# Mutating a minibinder against a Marinobacterium ATPase

The surface this binder covers on its target, an ATPase from Marinobacterium, combines beta strands, neighbouring loops and a helical flank. Strands can offer backbone hydrogen bonds, while the leucines, isoleucines and valines across this site offer nonpolar packing.

Target sequence: MQHVLILTRLTPRSTHPGRVDELVGVTSDGRSLSIRSDAVQRVNVALLQHQQMPLILLCDQLQSAVLTDLEVPANALVSIIPLPANEVGALLREGKETLLLEEIRTQLG

Starting binder, 65 residues: PFVFIFKIKNKKQMKLFLDSLFDQIEASKDYYEKIKDLSEEEREKKLAKFWYDFFKELYLKMKNQ

The predicted pose of the binder on its target:
């Protein structure tokens, strides 16, 4: 089973100034979700480049966590697809969006 | 802070998700042109709502499938 997460906003959490260790969000059904460690680095870079737009995360699994209802394990994050207007045009020219969406189809396949 | 989680269990659900997403990406090009003359703050609010409304409706639709 594949999970497609659509992130419309996430709240950075940090135990140290200037350092983001975790991204936290609330699902549409009210559960808390955490993205930690290596997954934070990959999501945080994309989020900073594409603020105010949804990010699509393809994940192999979600798991229960101690401090949140759900978490994305670092090894479960497959793909990040940003959807800003100016980046959609770039992705279409490069074909990367289509390849990532076809990867989702293949993994479900 | 909102997250939509789509559980894709079969080819039918994947096709519905992908077809709907591609249609909305094409619609977003026209929408961006429609709002391009607004302030940056207003554009950001409208784009956030544009995508949120789309994914909310798609999420509900796919739960009923």
């Amino acid at each position: 089973m594949q999970h497609v997460l659509i992130l419309t906003r996430l709240t950075p959490r940090s135990t140290h100034p200037g350092r983001v260790d975790e991204l936290v969000g609330v699902t549409s059904d009210g559960r808390s979700l955490s993205i930690r460690s290596d997954a934070v680095q990959r999501v945080n870079v994309a989020l900073l480049q594409h603020q105010q737009m949804p990010l699509i995360l393809l994940c192999d699994q979600l798991q229960s966590a101690v401090l949140t209802d759900l978490e994305v394990p670092a090894n479960a994050l497959v793909s990040i697809i940003p959807l800003p207007a100016n980046e959609v045009g770039a992705l279409l020219r490069e074909g990367k969006e289509t390849l990532l969406l076809e990867e989702i189809r293949t993994q479900l396949g | 802070p909102f997250v939509f989680i789509f559980k894709i269990k079969n080819k039918k659900q994947m096709k519905l998700f992908l077809d709907s997403l591609f249609d909305q990406i094409e619609a977003s090009k026209d929408y961006y042109e429609k709002i391009k003359d607004l302030s940056e703050e207003e554009r950001e609010k409208k784009l956030a709502k544009f995508w949120y409304d789309f994914f909310k409706e798609l999420y509900l639709k796919m739960k009923n499938q």

All structures and outcomes here are computed predictions, and none has been checked by measurement. Each candidate makes one mutation in the parent, meaning the best binder so far.

## Candidate 1: Lys9Trp

Binder Lys9 sits in a loop, with unknown contacts because the starting design cannot be placed reliably on the target. Lys9Trp seems to leave predicted affinity intact. Placement stays uncertain with the large aromatic ring, and the parent is unchanged.

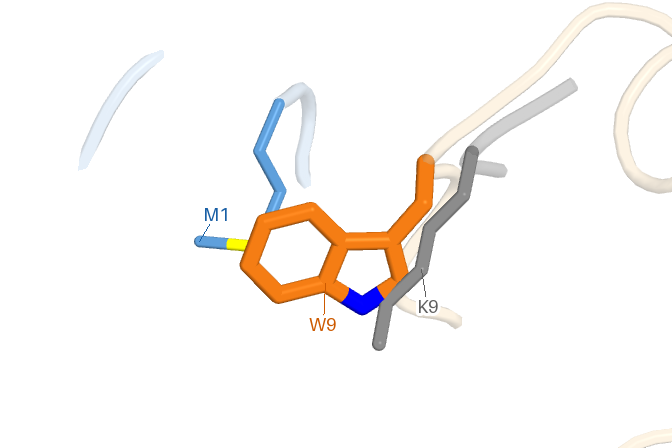
Lys9Trp near target Met1, with the old side chain gray, the new one orange and target residues blue. These views use one predicted model apiece and draw its polar contacts as dashes; some don't hold up in repeat predictions, and the text doesn't count them.

## Candidate 2: Tyr32Ile

Tyr32, in the binder's first helix, also lacks dependable contacts. The binder carrying Tyr32Ile roughly matches the parent in predicted binding. It still has no settled position to interpret, so tyrosine stays.

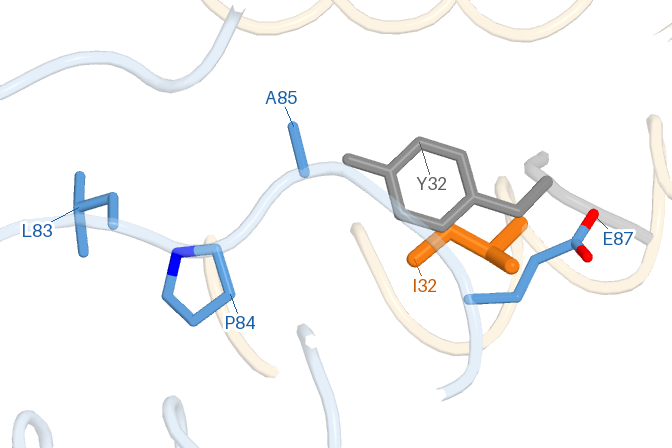
Tyr32Ile with target Leu83, Pro84, Ala85 and Glu87.

## Candidate 3: Lys11Ser

This mutation removes a positive charge from the first helix, again with unknown contacts. The thing to know about Lys11Ser is that it leaves the modelled interaction about the same. The docking remains unresolved, and lysine is retained.

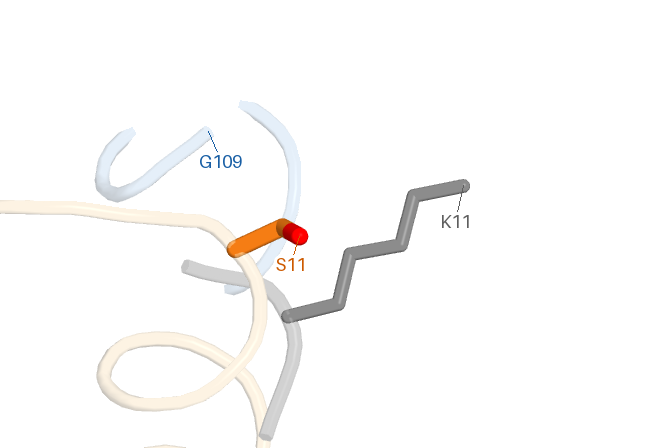
Lys11Ser with target Gly109.

## Candidate 4: Tyr32Glu

Binder Tyr32, still without assignable partners, now becomes an acid. Think of Tyr32Glu as neutral for predicted binding. Like isoleucine, glutamate yields no trustworthy complex and is set aside.

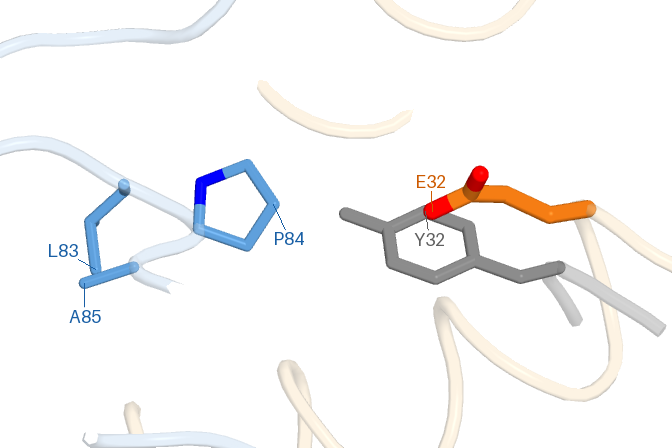
Tyr32Glu with target Leu83, Pro84 and Ala85.

## Candidate 5: Lys7Pro

Lys7 lies at the end of the binder's strand, with its contacts undefined. Flag on Lys7Pro: a predicted affinity gain. The binder now takes a definite position, with Pro7 just grazing target Met1, Gln2 and His3. Such light contact explains little, but proline restricts the backbone and may hold the strand in a shape suited to pairing. This becomes the parent.

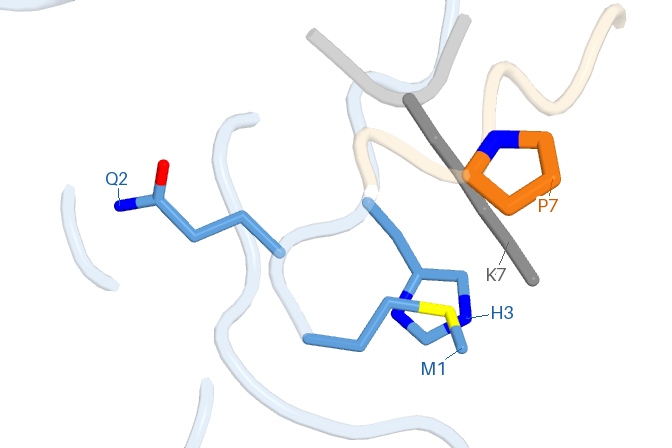
Lys7Pro with target Met1, Gln2 and His3.

## Candidate 6: Phe55Met

Phe55, in the binder's second helix, rests against target Ile6, Pro54 and Leu83. The Phe55Met substitution reduces predicted affinity, and the placement becomes uncertain again. A flexible methionine probably fills this nonpolar patch less well than a rigid ring. Phenylalanine stays.

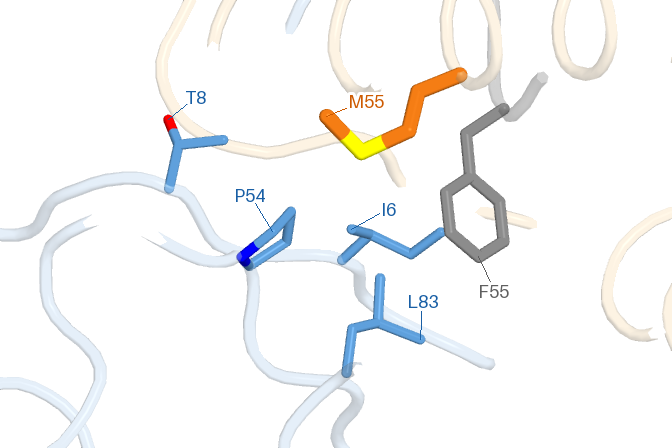
Phe55Met with target Ile6, Thr8, Pro54 and Leu83.

## Candidate 7: Phe6Pro

In the binder's strand, Phe6 pairs its backbone with target Val4 and packs against Val4 and Ile6. Phe6Pro seems to diminish predicted affinity sharply, leaving no reliable complex, and is dropped. Proline removes both the aromatic ring and the backbone NH, so it probably disrupts packing and strand pairing together.

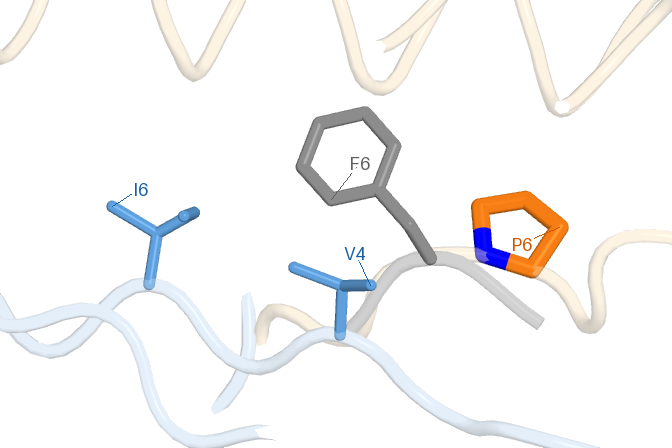
Phe6Pro laid onto the parent's pose, with target Val4 and Ile6.

## Candidate 8: Leu18Gln

Leu18, in the first helix, leans on target Leu108. The binder carrying Leu18Gln far outperforms the parent in predicted binding and replaces it. Gln18 only brushes target Leu108 and Gly109, which does not explain so large a gain. A polar amide may simply suit this spot, beside the end of the target chain, better than a greasy leucine.

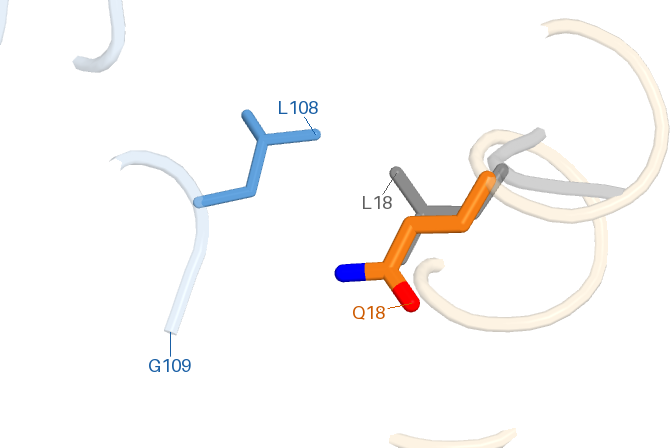
Leu18Gln with target Leu108 and Gly109.

## Candidate 9: Phe2Asp

Binder loop residue Phe2 makes backbone hydrogen bonds with target Thr8, Arg9 and Val26, and lies against Arg9. The thing to know about Phe2Asp is that it strengthens the modelled interaction. Asp2 keeps those contacts and adds a salt bridge to Arg9, a hydrogen bond to the Val26 backbone and contact with Gly25. Elsewhere, binder Ile5, Pro7 and Leu47 gain packing on target Leu5, His3 and Asn86, respectively. The carboxylate likely complements this polar, positively charged spot, and it is carried forward.

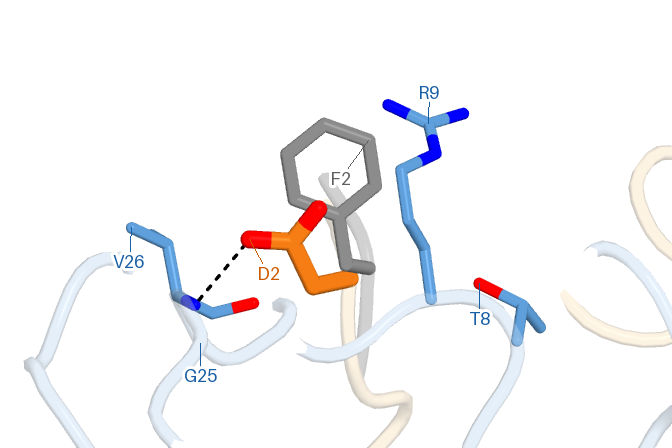
Phe2Asp with target Thr8, Arg9, Gly25 and Val26.

## Candidate 10: Met14Phe

Met14, in the first helix, touches target Val4 and Leu108. Think of Met14Phe as a large downgrade to predicted binding. The ring keeps only Leu108, while binder Ile5 loses target His3 and Pro7 loses Met1 and His3. New contacts elsewhere with target Val26 and Ser28 do not compensate. The stiffer side chain may displace the nearby strand, and methionine stays.

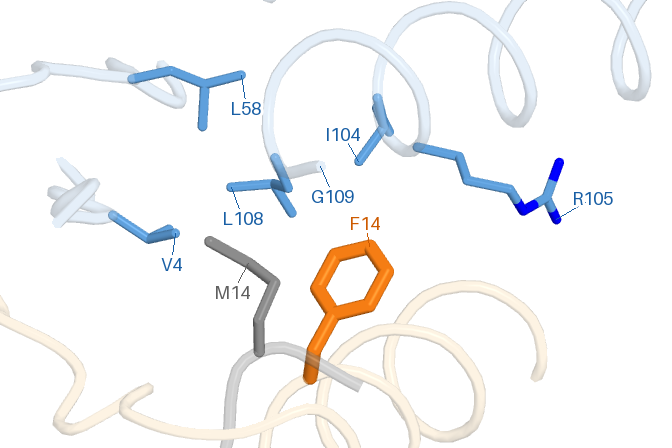
Met14Phe with target Val4, Leu58, Ile104 and Leu108.

## Candidate 11: Phe4Tyr

Binder strand residue Phe4 pairs with the backbone of target Ile6 and contacts Ile6, Thr8 and Ser28. Flag on Phe4Tyr: little change in predicted affinity. Tyrosine loses Thr8 but keeps the rest, suggesting that this contact is dispensable. The parent stands.

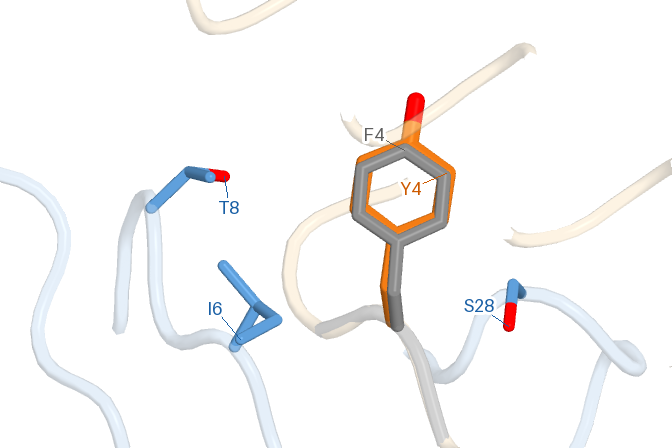
Phe4Tyr with target Ile6, Thr8 and Ser28.

## Candidate 12: Tyr32His

In the current parent, Tyr32 lies against target Gly89. The Tyr32His substitution is about neutral for computed affinity. Histidine keeps Gly89, reaches Val88 and hydrogen-bonds to the Ala85 backbone. These additions may only offset the loss of the larger ring, and the mutation is not kept.

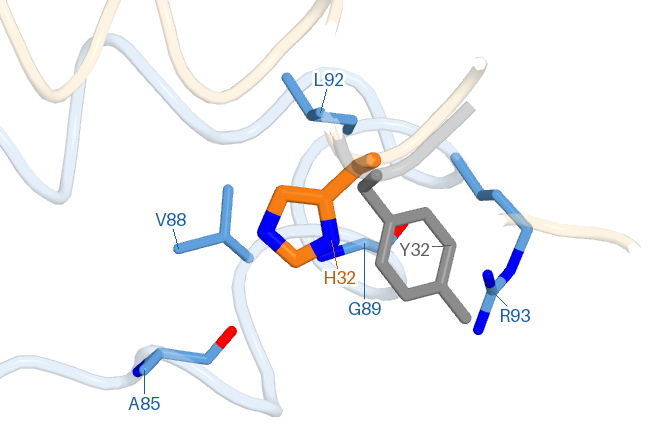
Tyr32His with target Ala85, Val88, Gly89 and Leu92.

## Candidate 13: Pro1Asp

The binder's first residue touches target Ser28. Pro1Asp seems to leave predicted affinity intact. Asp1 retains that contact and hydrogen-bonds to Ser28 and, through its backbone, to Thr8. Its neighbours gain some packing, but binder Phe4 and Ile5 lose their contacts with Ser28. It looks like an even trade, and proline stays.

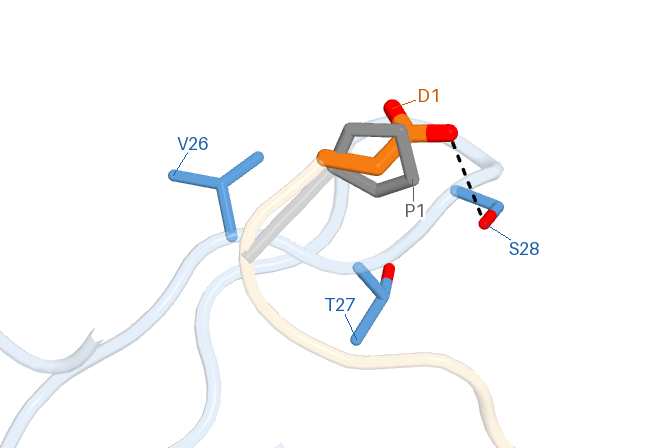
Pro1Asp with target Val26, Thr27 and Ser28.

## Candidate 14: Glu26Ile

Glu26, in the first helix, has no consistent partner on the target. With Glu26Ile, the binder outperforms the parent in predicted binding. Ile26 meets target Leu101, binder Ile25 and Tyr32 reach target Leu100 and Val88, and Gln18 hydrogen-bonds to the target's Gly109 backbone, although binder Leu47 lets go of Asn86. Isoleucine probably extends the nonpolar face against the target's helices. This is the new parent.

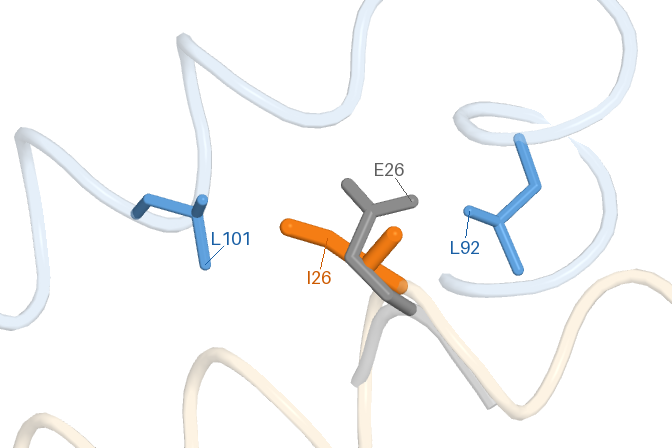
Glu26Ile with target Leu92 and Leu101.

## Candidate 15: Tyr52Thr

Tyr52, in the second helix, rests on target Thr8. The thing to know about Tyr52Thr is that it leaves predicted binding essentially alone. Threonine hardly reaches Thr8, so that packing probably contributes little. The parent is unchanged.

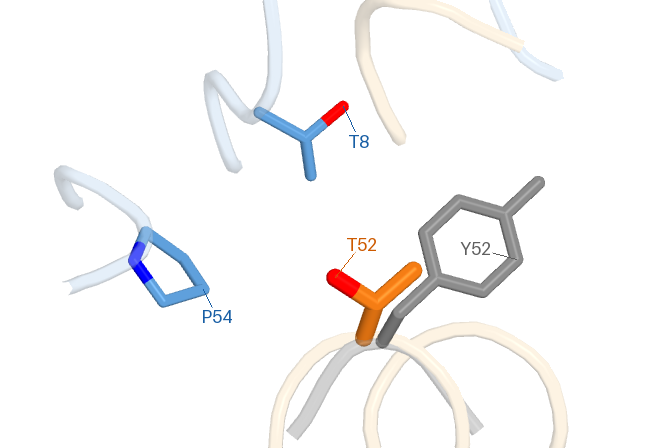
Tyr52Thr with target Thr8 and Pro54.

## Candidate 16: Phe4Thr

Binder Phe4 still pairs with target Ile6 and packs against Ile6, Thr8 and Ser28. Think of Phe4Thr as neutral for modelled binding. The side-chain packing disappears and several contacts elsewhere shift, but the backbone pairing with Ile6 survives. As with tyrosine, the backbone appears to matter more than the ring. Phe4 remains.

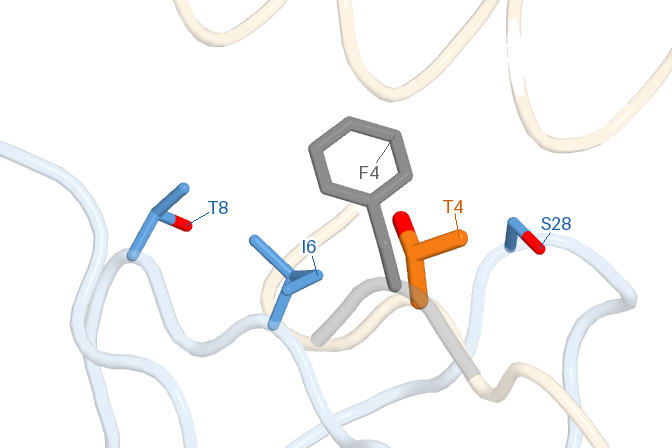
Phe4Thr with target Ile6, Thr8 and Ser28.

## Candidate 17: Met14Phe

In the parent carrying Ile26, Met14 touches only target Leu108. Flag on Met14Phe: a predicted affinity loss. This time the ring contacts both Val4 and Leu108, and gains elsewhere include a salt bridge from binder Lys29 to target Glu97. However, binder Ile5 loses target His3 and Leu5, and Pro7 loses Met1. Both attempts loosen the strand's packing, which is the likely shared cause. Methionine stays.

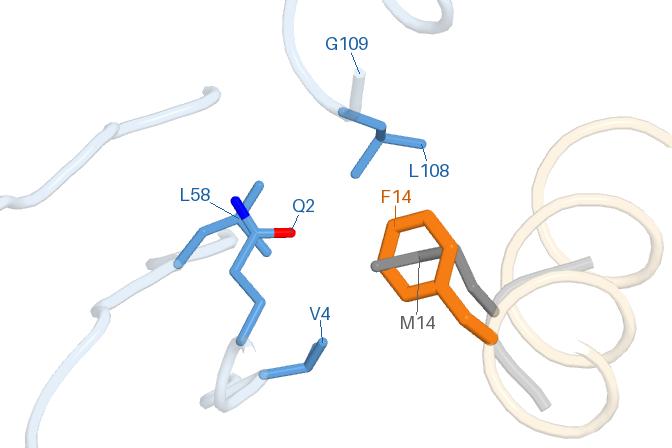
Met14Phe with target Gln2, Val4, Leu58 and Leu108.

## What this target wants

The best design is candidate 14, which carries Phe2Asp, Lys7Pro, Leu18Gln and Glu26Ile. It is predicted to bind far better than the start, with a confidently modelled interface.

Final sequence: PDVFIFPIKNKKQMKLFQDSLFDQIIASKDYYEKIKDLSEEEREKKLAKFWYDFFKELYLKMKNQ

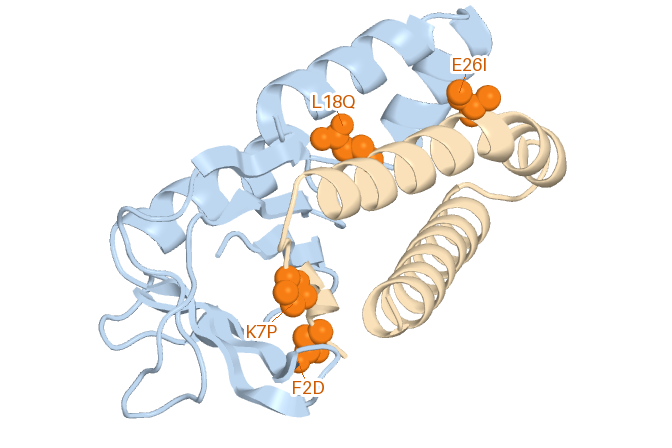
The final complex, with the target pale blue, the binder pale orange and side chains that differ from the start as orange spheres.

The predictions favor an extended binder segment, residues 2 to 8, that pairs its backbone with the target's first strand and the stretch around Val26. Aspartate suits binder position 2, near target Arg9, although the salt bridge is absent from the final model. Proline suits position 7.

They also favor nonpolar packing around that strand. Binder Phe6, Phe17 and Phe55 gather on target Ile6, while binder Leu21, Phe22, Ile25 and Ile26 cover the target helix bearing Leu101 and Ile104, though of these last four only position 26 is tested. Near target Leu108, the preference is for flexible methionine at binder position 14 and polar glutamine at 18.

Binder positions 1, 4, 32 and 52 tolerate the mutations tried, while ties among candidates with uncertain placement say little. The changes the predictions warn against are proline at 6, phenylalanine at 14 and methionine in place of the ring at 55.